Nanobody replacements against a DUF7768 domain protein

The target is a DUF7768 domain-containing protein from the Terrabacteria group, and the sequence used here may be just one domain of it.

Target sequence: MAMRRVIIESPYGKTVDGRQAGAIEIVRNVTYAQRAMAHSLSLGEAPYLSHLLYTQCLDDSDPVQRKQGIAAGRRWGDAAEVCAVYVDYGVTPGMKEGMKHHEQNRIGVAARSIGKNP

Starting nanobody (VHH): EVQLVESGGGLVQPGGSLRLSCAASGRTDSIFFMGWFRQAPGKGRELVASIFVARGRTYYPDSVEGRFTISRDNAKRMVYLQMNSLRAEDTAVYYCAALLDDDDKVSDWYWGQGTQVTVSS

Modelled complex:
């Protein structure tokens, strides 16, 4: 059985209450995203999480580059078979938009909890 | 602002069927995504079915695929879980859950109180 392609939704650095996340919150969200990726791998899935990838090579504070990264991530996400939403720190507006996009693209959505960071 | 009440749990023999119901009240117009979760003693909550309100897209994990079916009655504000071919390992408390899309804020799940399903000879 081939590994399912999974697009992961988790919080990153955009808008807690419509504002930019602080440095501590970004570190928390990156750590949590890494744990979500590892959890998906442990289920035998092929996970993809764009904010762990494109933020390493693009300047997320530049609106043009940020838009480019989001668009690229959405393009790969359209090939996913399942969307997995990791919900231990709530579901942000960006995550809700991602979930709705995946429904429109005929992809089912799993909700998962792995616990908050240690 | 949203209340969820599950019903339909009980004792059933292996191979049997049950239909769980979830009645939603309150700000139900804001619900965009619903699911059924289960929790066996000593384990975490596991999603067993989800459904989008808008287009009705569903999802099932492999453990229940082909045996469980989620459905929604928009007019009655009801969500159902049809469980067929039940096995002992399906024994758990089953929870209905919902996510709201009311504004640009972080959302948590709304949970029901749960209904016990026991599969035993």
């Amino acid at each position: 059985m081939a590994m399912r392609r999974v697009i992961i939704e988790s919080p990153y650095g955009k808008t807690v209450d419509g504002r930019q996340a602080g440095a501590i919150e970004i570190v928390r969200n990156v750590t949590y995203a890494q744990r979500a990726m590892a959890h998906s791998l442990s289920l035998g899935e092929a996970p993809y999480l764009s904010h762990l990838l494109y933020t390493q090579c693009l300047d997320d504070s530049d609106p043009v580059q940020r838009k480019q990264g989001i668009a690229a991530g959405r393009r790969w996400g359209d090939a996913a078979e399942v969307c997995a939403v990791y919900v231990d720190y709530g579901v942000t507006p960006g995550m809700k938009e991602g979930m709705k996009h995946h429904e429109q693209n005929r992809i089912g959505v799993a909700a998962r909890s792995i616990g908050k960071n240690p | 602002e949203v209340q969820l009440v599950e019903s339909g749990g009980g004792l059933v023999q292996p191979g049997g069927s049950l239909r769980l119901s979830c009645a939603a009240s309150g700000r139900t117009d804001s619900i965009f995504f619903m699911g059924w979760f289960r929790q066996a003693p000593g384990k975490g909550r596991e999603l067993v079915a989800s459904i989008f309100v808008a287009r009705g897209r569903t999802y099932y994990p492999d453990s229940v695929e082909g045996r469980f079916t989620i459905s929604r009655d928009n007019a009655k504000r009801m969500v159902y879980l049809q469980m067929n071919s039940l096995r002992a390992e399906d024994t758990a408390v089953y929870y209905c859950a919902a996510l709201l899309d009311d504004d640009d804020k972080v959302s948590d799940w709304y949970w029901g109180q749960g209904t016990q399903v026991t599969v035993s000879s």

The site on the target comprises a strand running from Gly108 through Ala111, a helix carrying Lys96, Met99, Lys100 and Glu103, and the loop around Val91. The binder initially sets CDR1 and CDR2 against the helix and strand, while CDR3 reaches the loop. Numbering is sequential along each chain, not by an antibody scheme. All structures and binding outcomes here are computed, and none has been checked by experiment.

Step 1. The replacements p.Phe33Tyr/p.Ser107Thr alter a CDR1 ring lying against target Met99 and Val109, and a CDR3 serine hydrogen-bonded to target Val91 and Lys96. They are predicted to strengthen binding, and the variant becomes the current lead. Tyr33 keeps the packing and adds hydrogen bonds to the target backbone at Val109 and Ala111. Thr107 preserves the serine's bonds and also rests against Lys96. Nearby, binder Arg57 takes over from Arg55 and Gly56 in hydrogen bonding to target Glu103. The new bonds to the strand plausibly help, though this step cannot separate the two replacements.

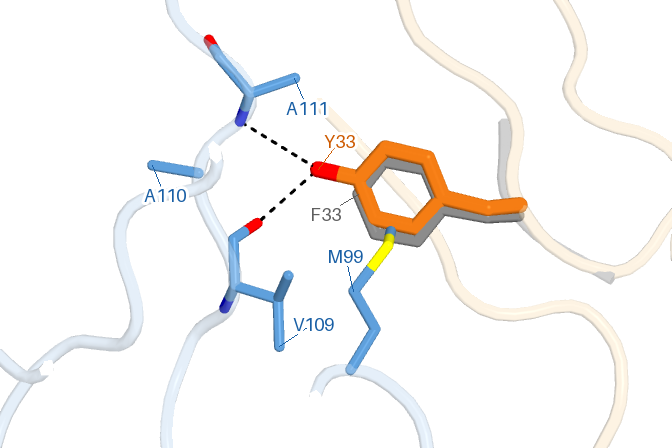
The p.Phe33Tyr site, with the old side chain gray, the new one orange, and target Met99, Val109, Ala110 and Ala111 blue. Only one of the repeated predictions is pictured each time, with dashes for its possible hydrogen bonds; only those that persist from model to model count as bonds in the text.

Step 2. In CDR3, p.Asp104Leu replaces an aspartate that only grazes target Pro93. Predicted binding is essentially unchanged, so the current lead stays. Leucine makes the same glancing contact, suggesting that the position is too peripheral for this swap to matter.

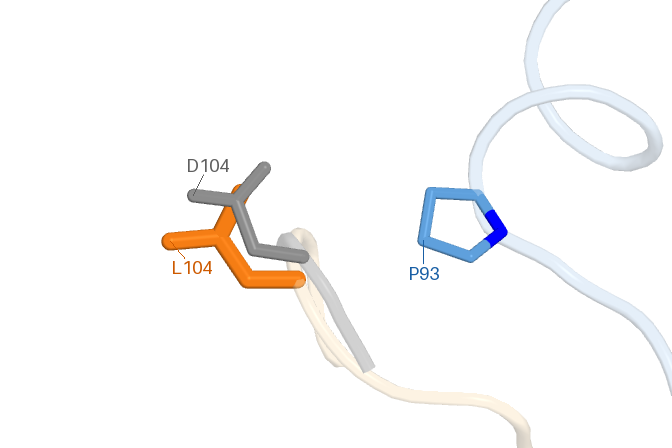
The p.Asp104Leu replacement beside target Pro93.

Step 3. With p.Arg57Tyr/p.Thr107Phe, aromatic rings replace a CDR2 arginine salt-bridged to target Glu103 and the threonine bonded to target Val91 and Lys96. The pair is predicted to weaken binding greatly and is dropped. No reliable model of the complex emerges. Loss of the salt bridge or crowding beside the target loop could each be responsible.

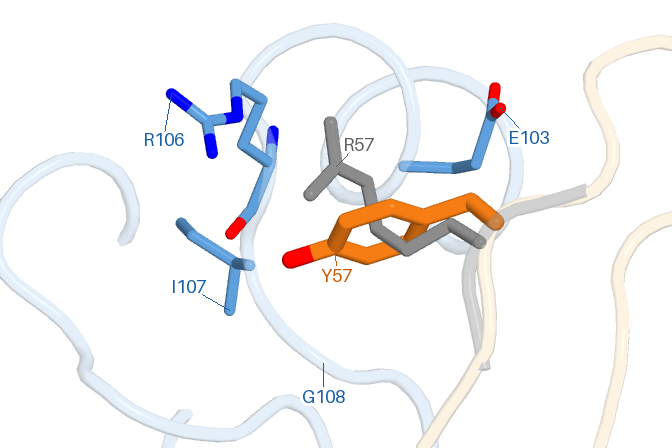
The p.Arg57Tyr site with target Glu103, Arg106, Ile107 and Gly108.

Step 4. Next, p.Tyr33Glu/p.Ser50Thr changes two residues that hydrogen-bond to the backbone of target Val109, the tyrosine also engaging Met99 and Ala111. Binding is predicted to weaken sharply, and the current lead stands. The variant cannot be placed with confidence. A carboxylate would probably sit poorly on this hydrophobic patch, although the branched threonine may also interfere.

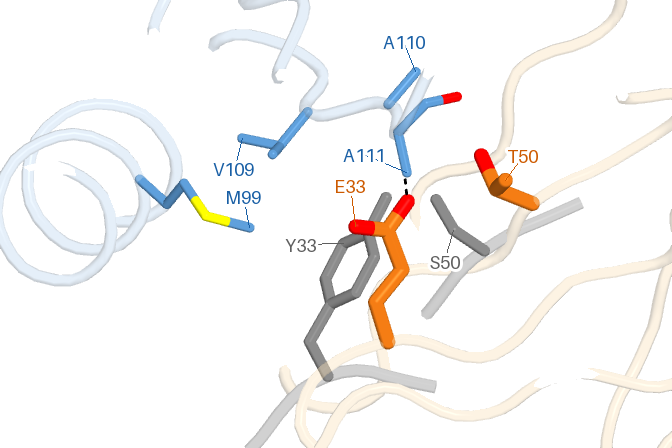
The p.Tyr33Glu/p.Ser50Thr replacements near target Met99, Val109, Ala110 and Ala111.

Step 5. The pair p.Phe32Gly/p.Tyr59Phe acts on a ring lying along target Lys96, Met99 and Lys100, and another covering target Val82 and Gly108 to Ala110. It is predicted to weaken binding and is not kept. Gly32 has no stable contact, Phe59 no longer reaches Val109, and binder Leu47 loses target Ala111. Reduced packing on the helix, the strand or both is the likely cost.

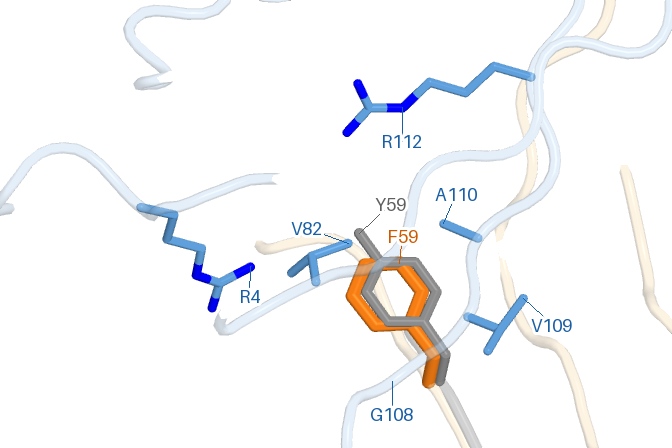
The p.Tyr59Phe site among target Arg4, Val82, Gly108 to Ala110 and Arg112.

Step 6. In CDR2, p.Phe52Arg/p.Tyr59Leu replaces the phenylalanine against target Met99, Glu103 and Val109, along with that same strand-covering tyrosine. A large weakening of binding is predicted, leaving the current lead in place. The binding geometry is too uncertain to read, but removing both rings and putting a charge near hydrophobic side chains may undermine the packing.

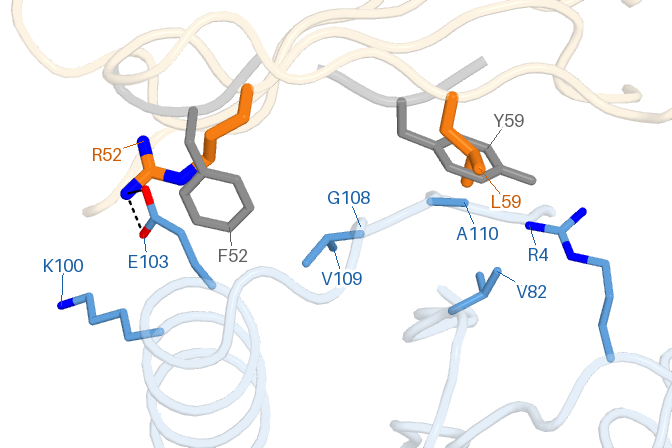
The p.Phe52Arg/p.Tyr59Leu replacements with target residues including Val82, Glu103 and Val109.

Step 7. The replacements p.Ser50Pro/p.Asp102Leu involve the serine bonded to the backbone of target Val109 and a CDR3 aspartate with no consistent partner. Together they are predicted to weaken binding, and neither is retained. Pro50 merely brushes Val109, binder Tyr59 loses its contact there, and Leu102 scarcely reaches target Lys96. Proline cannot donate the serine's hydrogen bond, which may account for the loss.

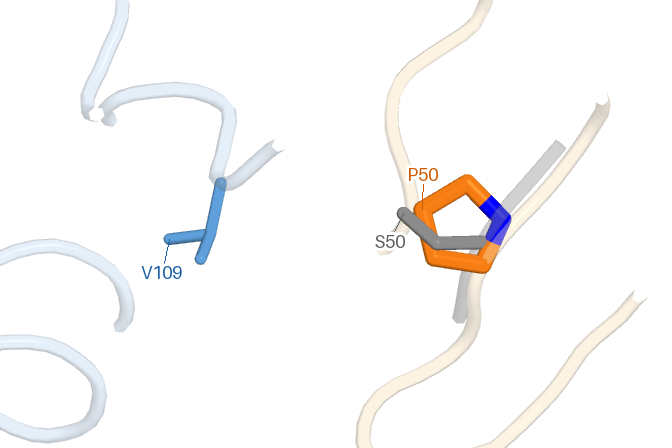
The p.Ser50Pro replacement next to target Val109.

Step 8. In p.Tyr33Trp/p.Asp102Gln, the tyrosine bonded to target Val109 and Ala111 changes along with the same unpartnered aspartate. The prediction is weaker binding, so the current lead is unchanged. Trp33 contacts target Met99 and Ala111 but makes no hydrogen bond to the strand, and Gln102 only skims target Lys96. A larger ring apparently cannot stand in for the hydroxyl, though the glutamine's share is unknown.

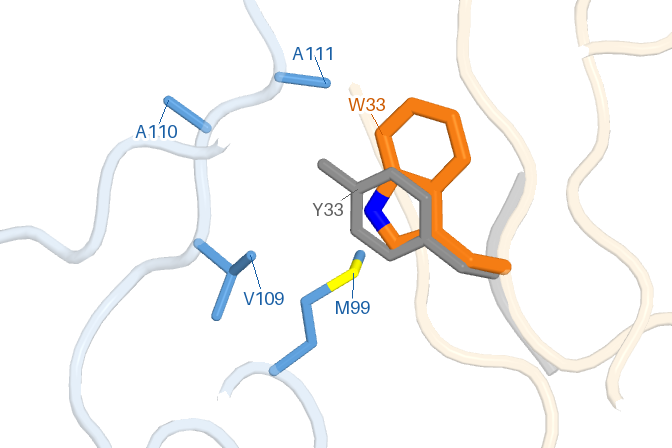
The p.Tyr33Trp site with target Met99 and Val109 to Ala111.

Step 9. The pair p.Ser50Lys/p.Asp101Thr replaces the serine bonded to target Val109 and an aspartate salt-bridged to target Lys100. It is predicted to weaken binding severely and is discarded. With no trustworthy arrangement to inspect, the reason is conjecture: lysine may be too long for the serine's space, and threonine cannot maintain the charge pair.

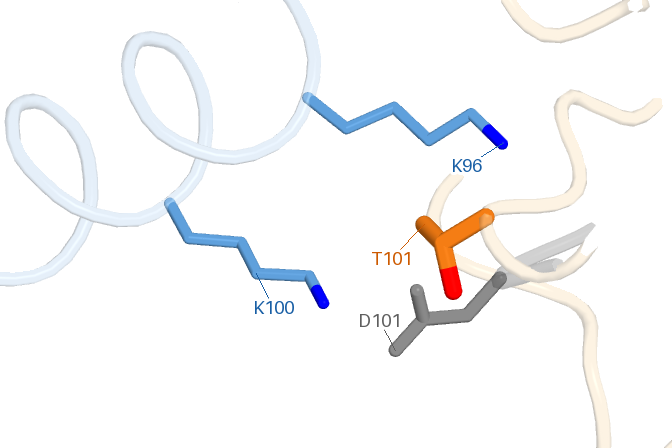
The p.Asp101Thr replacement, overlaid on the earlier design's pose, with target Lys96 and Lys100.

Step 10. In CDR3, p.Val106Tyr replaces a valine resting on target Gly90 and Thr92. This is predicted to strengthen binding and is carried into the current lead. Tyr106 stays against Thr92 and hydrogen-bonds to target Glu25, probably helping by extending the interface to another helix. Elsewhere, binder Tyr33 and Trp111 gain packing against target Ala111 and Ser113 respectively, while binder Leu47 and Lys105 give up contacts.

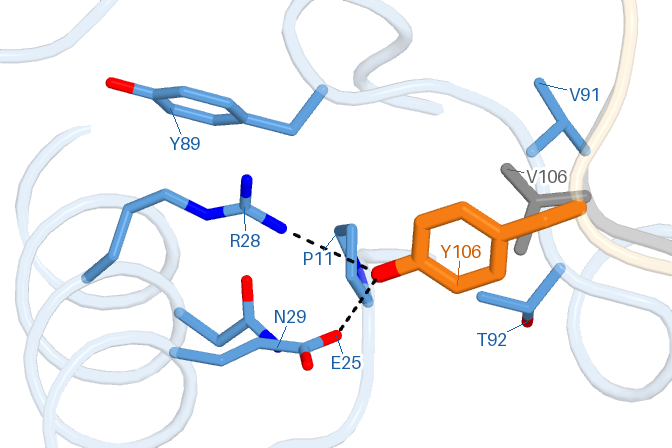
The p.Val106Tyr site with target residues including Pro11, Glu25, Asn29 and Thr92.

Step 11. With p.Phe52Leu/p.Asp102Ser, the changes fall on the ring against target Met99, Glu103 and Val109, and an aspartate now just touching target Lys96. Binding is predicted to weaken, and the variant is set aside. The Ser102 backbone bonds to Lys96, but Leu52 misses Met99, and binder Arg55 and Arg57 lose their salt bridges to Glu103. The ring may both cover the methionine and support the surrounding CDR2 arrangement.

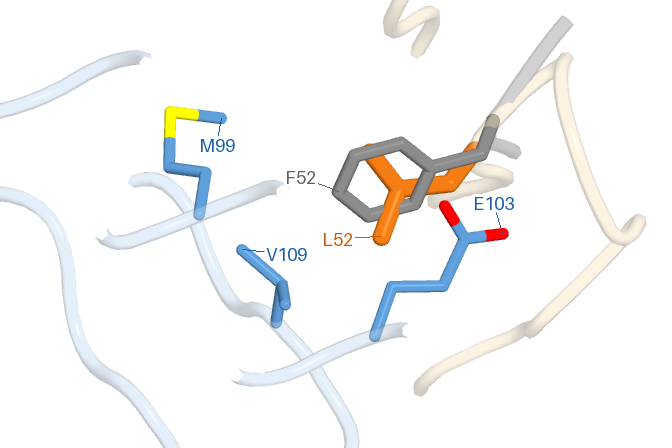
The p.Phe52Leu replacement beside target Met99, Glu103 and Val109.

Step 12. The replacements p.Asp101Glu/p.Tyr106Gln affect the aspartate paired with target Lys100 and the tyrosine contacting target Glu25 and Thr92. They are predicted to weaken binding, so the current lead remains. Glu101 keeps the salt bridge. Gln106 bonds to target Asp17 and Tyr89 instead of Glu25, and binder Trp111 leaves target Ser113. These alternative contacts seem a poor exchange for the tyrosine's, although the longer acid could also cost something.

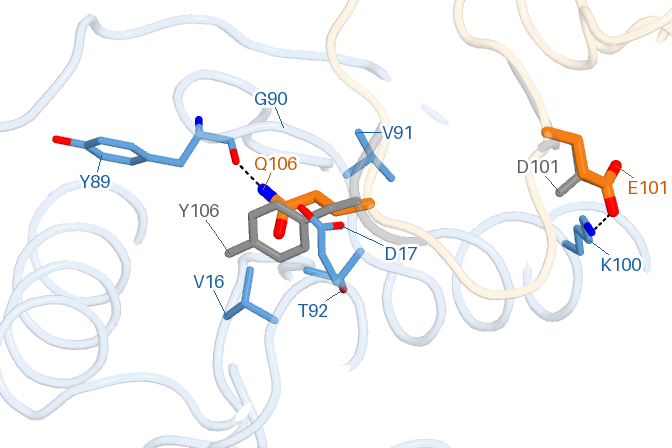
The p.Asp101Glu/p.Tyr106Gln replacements with target residues including Asp17, Tyr89, Thr92 and Lys100.

Step 13. In p.Lys105Trp/p.Trp109Leu, the outgoing lysine lightly touches target Val91 to Pro93, and the outgoing tryptophan sits against target Val87 and Ala111. The pair is predicted to strengthen binding and joins the current lead. Trp105 makes only marginal contacts and Leu109 retains just Val87, which does not explain the gain. The effect may be indirect, since binder Tyr106 now packs against target Pro11 and Glu25 and hydrogen-bonds to Asn29.

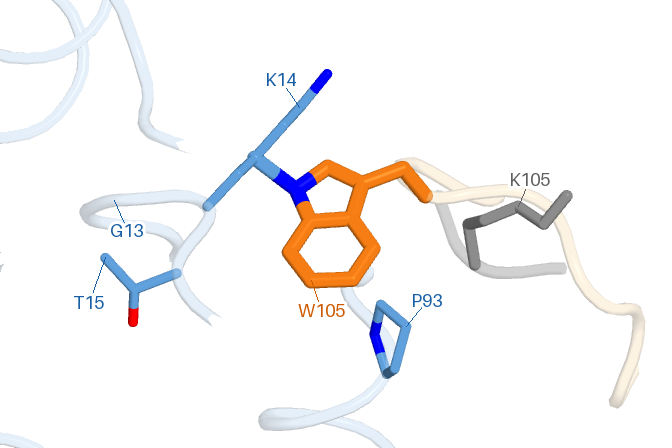
The p.Lys105Trp site with target Gly13, Lys14, Thr15 and Pro93.

Step 14. The replacement p.Asp102Asn neutralizes an aspartate that by now holds target Lys96 through a backbone hydrogen bond and a salt bridge. No appreciable change in binding is predicted, and the current lead keeps aspartate. Asn102 retains the backbone bond and substitutes a hydrogen bond for the salt bridge, while binder Trp105 settles against target Thr92. The charge appears dispensable.

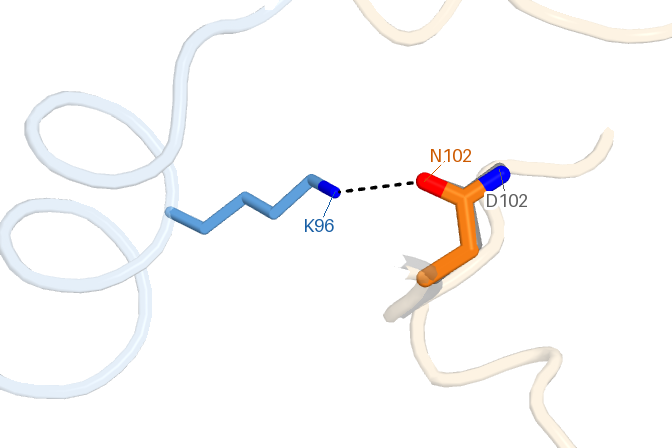
The p.Asp102Asn replacement beside target Lys96.

Step 15. The reversion p.Tyr33Phe removes the hydroxyl from the residue that covers target Met99, Val109 and Ala111 and bonds to the strand backbone. It is predicted to weaken binding, so tyrosine stays. Phe33 keeps all that packing but loses the hydrogen bonds. Because the change is made alone, it is good evidence that the hydroxyl contributes in the model.

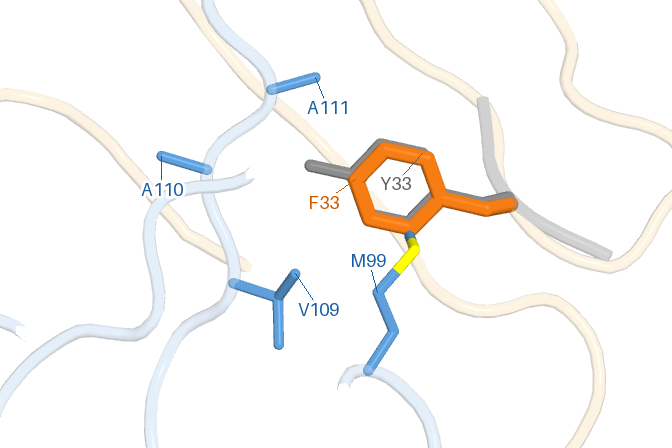
The p.Tyr33Phe site with target Met99, Val109, Ala110 and Ala111.

Step 16. With p.Asp102Ser, a smaller side chain replaces the aspartate bonded and salt-bridged to target Lys96. Predicted binding holds about level, and the current lead is retained. Ser102 keeps the backbone bond, binder Leu100 loses its own to Lys96, and binder Trp105 gains contact with target Thr92. Again, this salt bridge seems to add little.

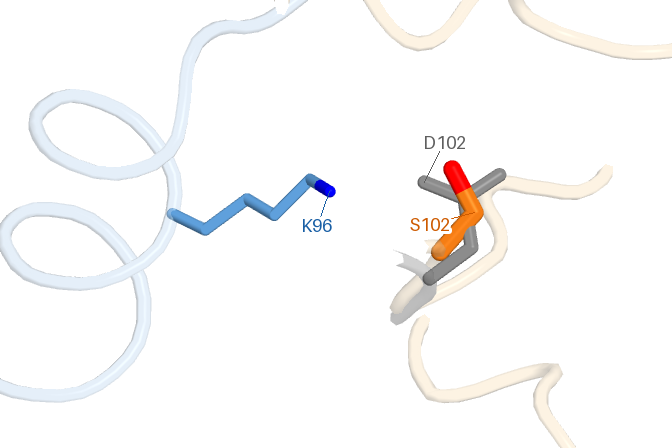
The p.Asp102Ser replacement next to target Lys96.

The best design is the one from step 13, carrying p.Phe33Tyr/p.Lys105Trp/p.Val106Tyr/p.Ser107Thr/p.Trp109Leu. Its interface is modelled with confidence, and it is predicted to bind far more strongly than the starting nanobody.

Final sequence: EVQLVESGGGLVQPGGSLRLSCAASGRTDSIFYMGWFRQAPGKGRELVASIFVARGRTYYPDSVEGRFTISRDNAKRMVYLQMNSLRAEDTAVYYCAALLDDDDWYTDLYWGQGTQVTVSS

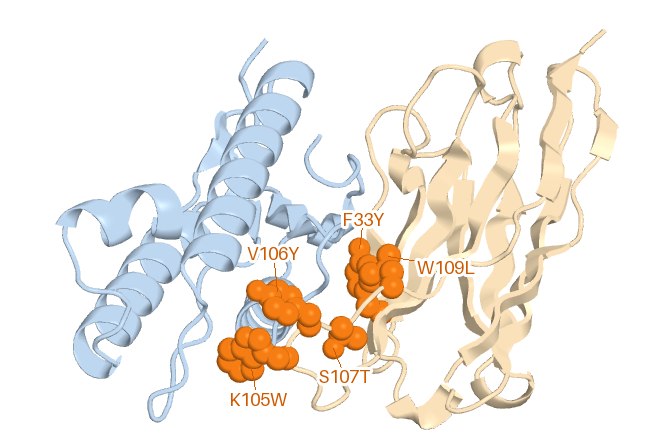
The whole final complex, with the target pale blue, the binder pale orange and the side chains that differ from the start as orange spheres.

Against this target, the predictions favor aromatic side chains that both pack and hydrogen-bond. The clearest cases are binder Tyr33, whose hydroxyl meets the target strand's backbone, and Tyr106, which reaches from the target loop to Glu25 and Asn29. On the less direct evidence of paired replacements, they also favor binder Phe32 and Phe52 over target Met99, Tyr59 and a small hydrogen-bonding Ser50 along the strand, and Asp101 opposite target Lys100. Binder Thr107 and the Trp105 and Leu109 combination belong to the best design, though their individual contributions are unresolved.

There is latitude at binder position 104, which accepts leucine, and at 102, which accepts asparagine or serine. The predictions disfavor losing the Tyr33 hydroxyl or stripping rings from the central patch. They are least favorable for the pairs that put a charge at binder position 33, 50 or 52, and for aromatic rings at 57 and 107 together.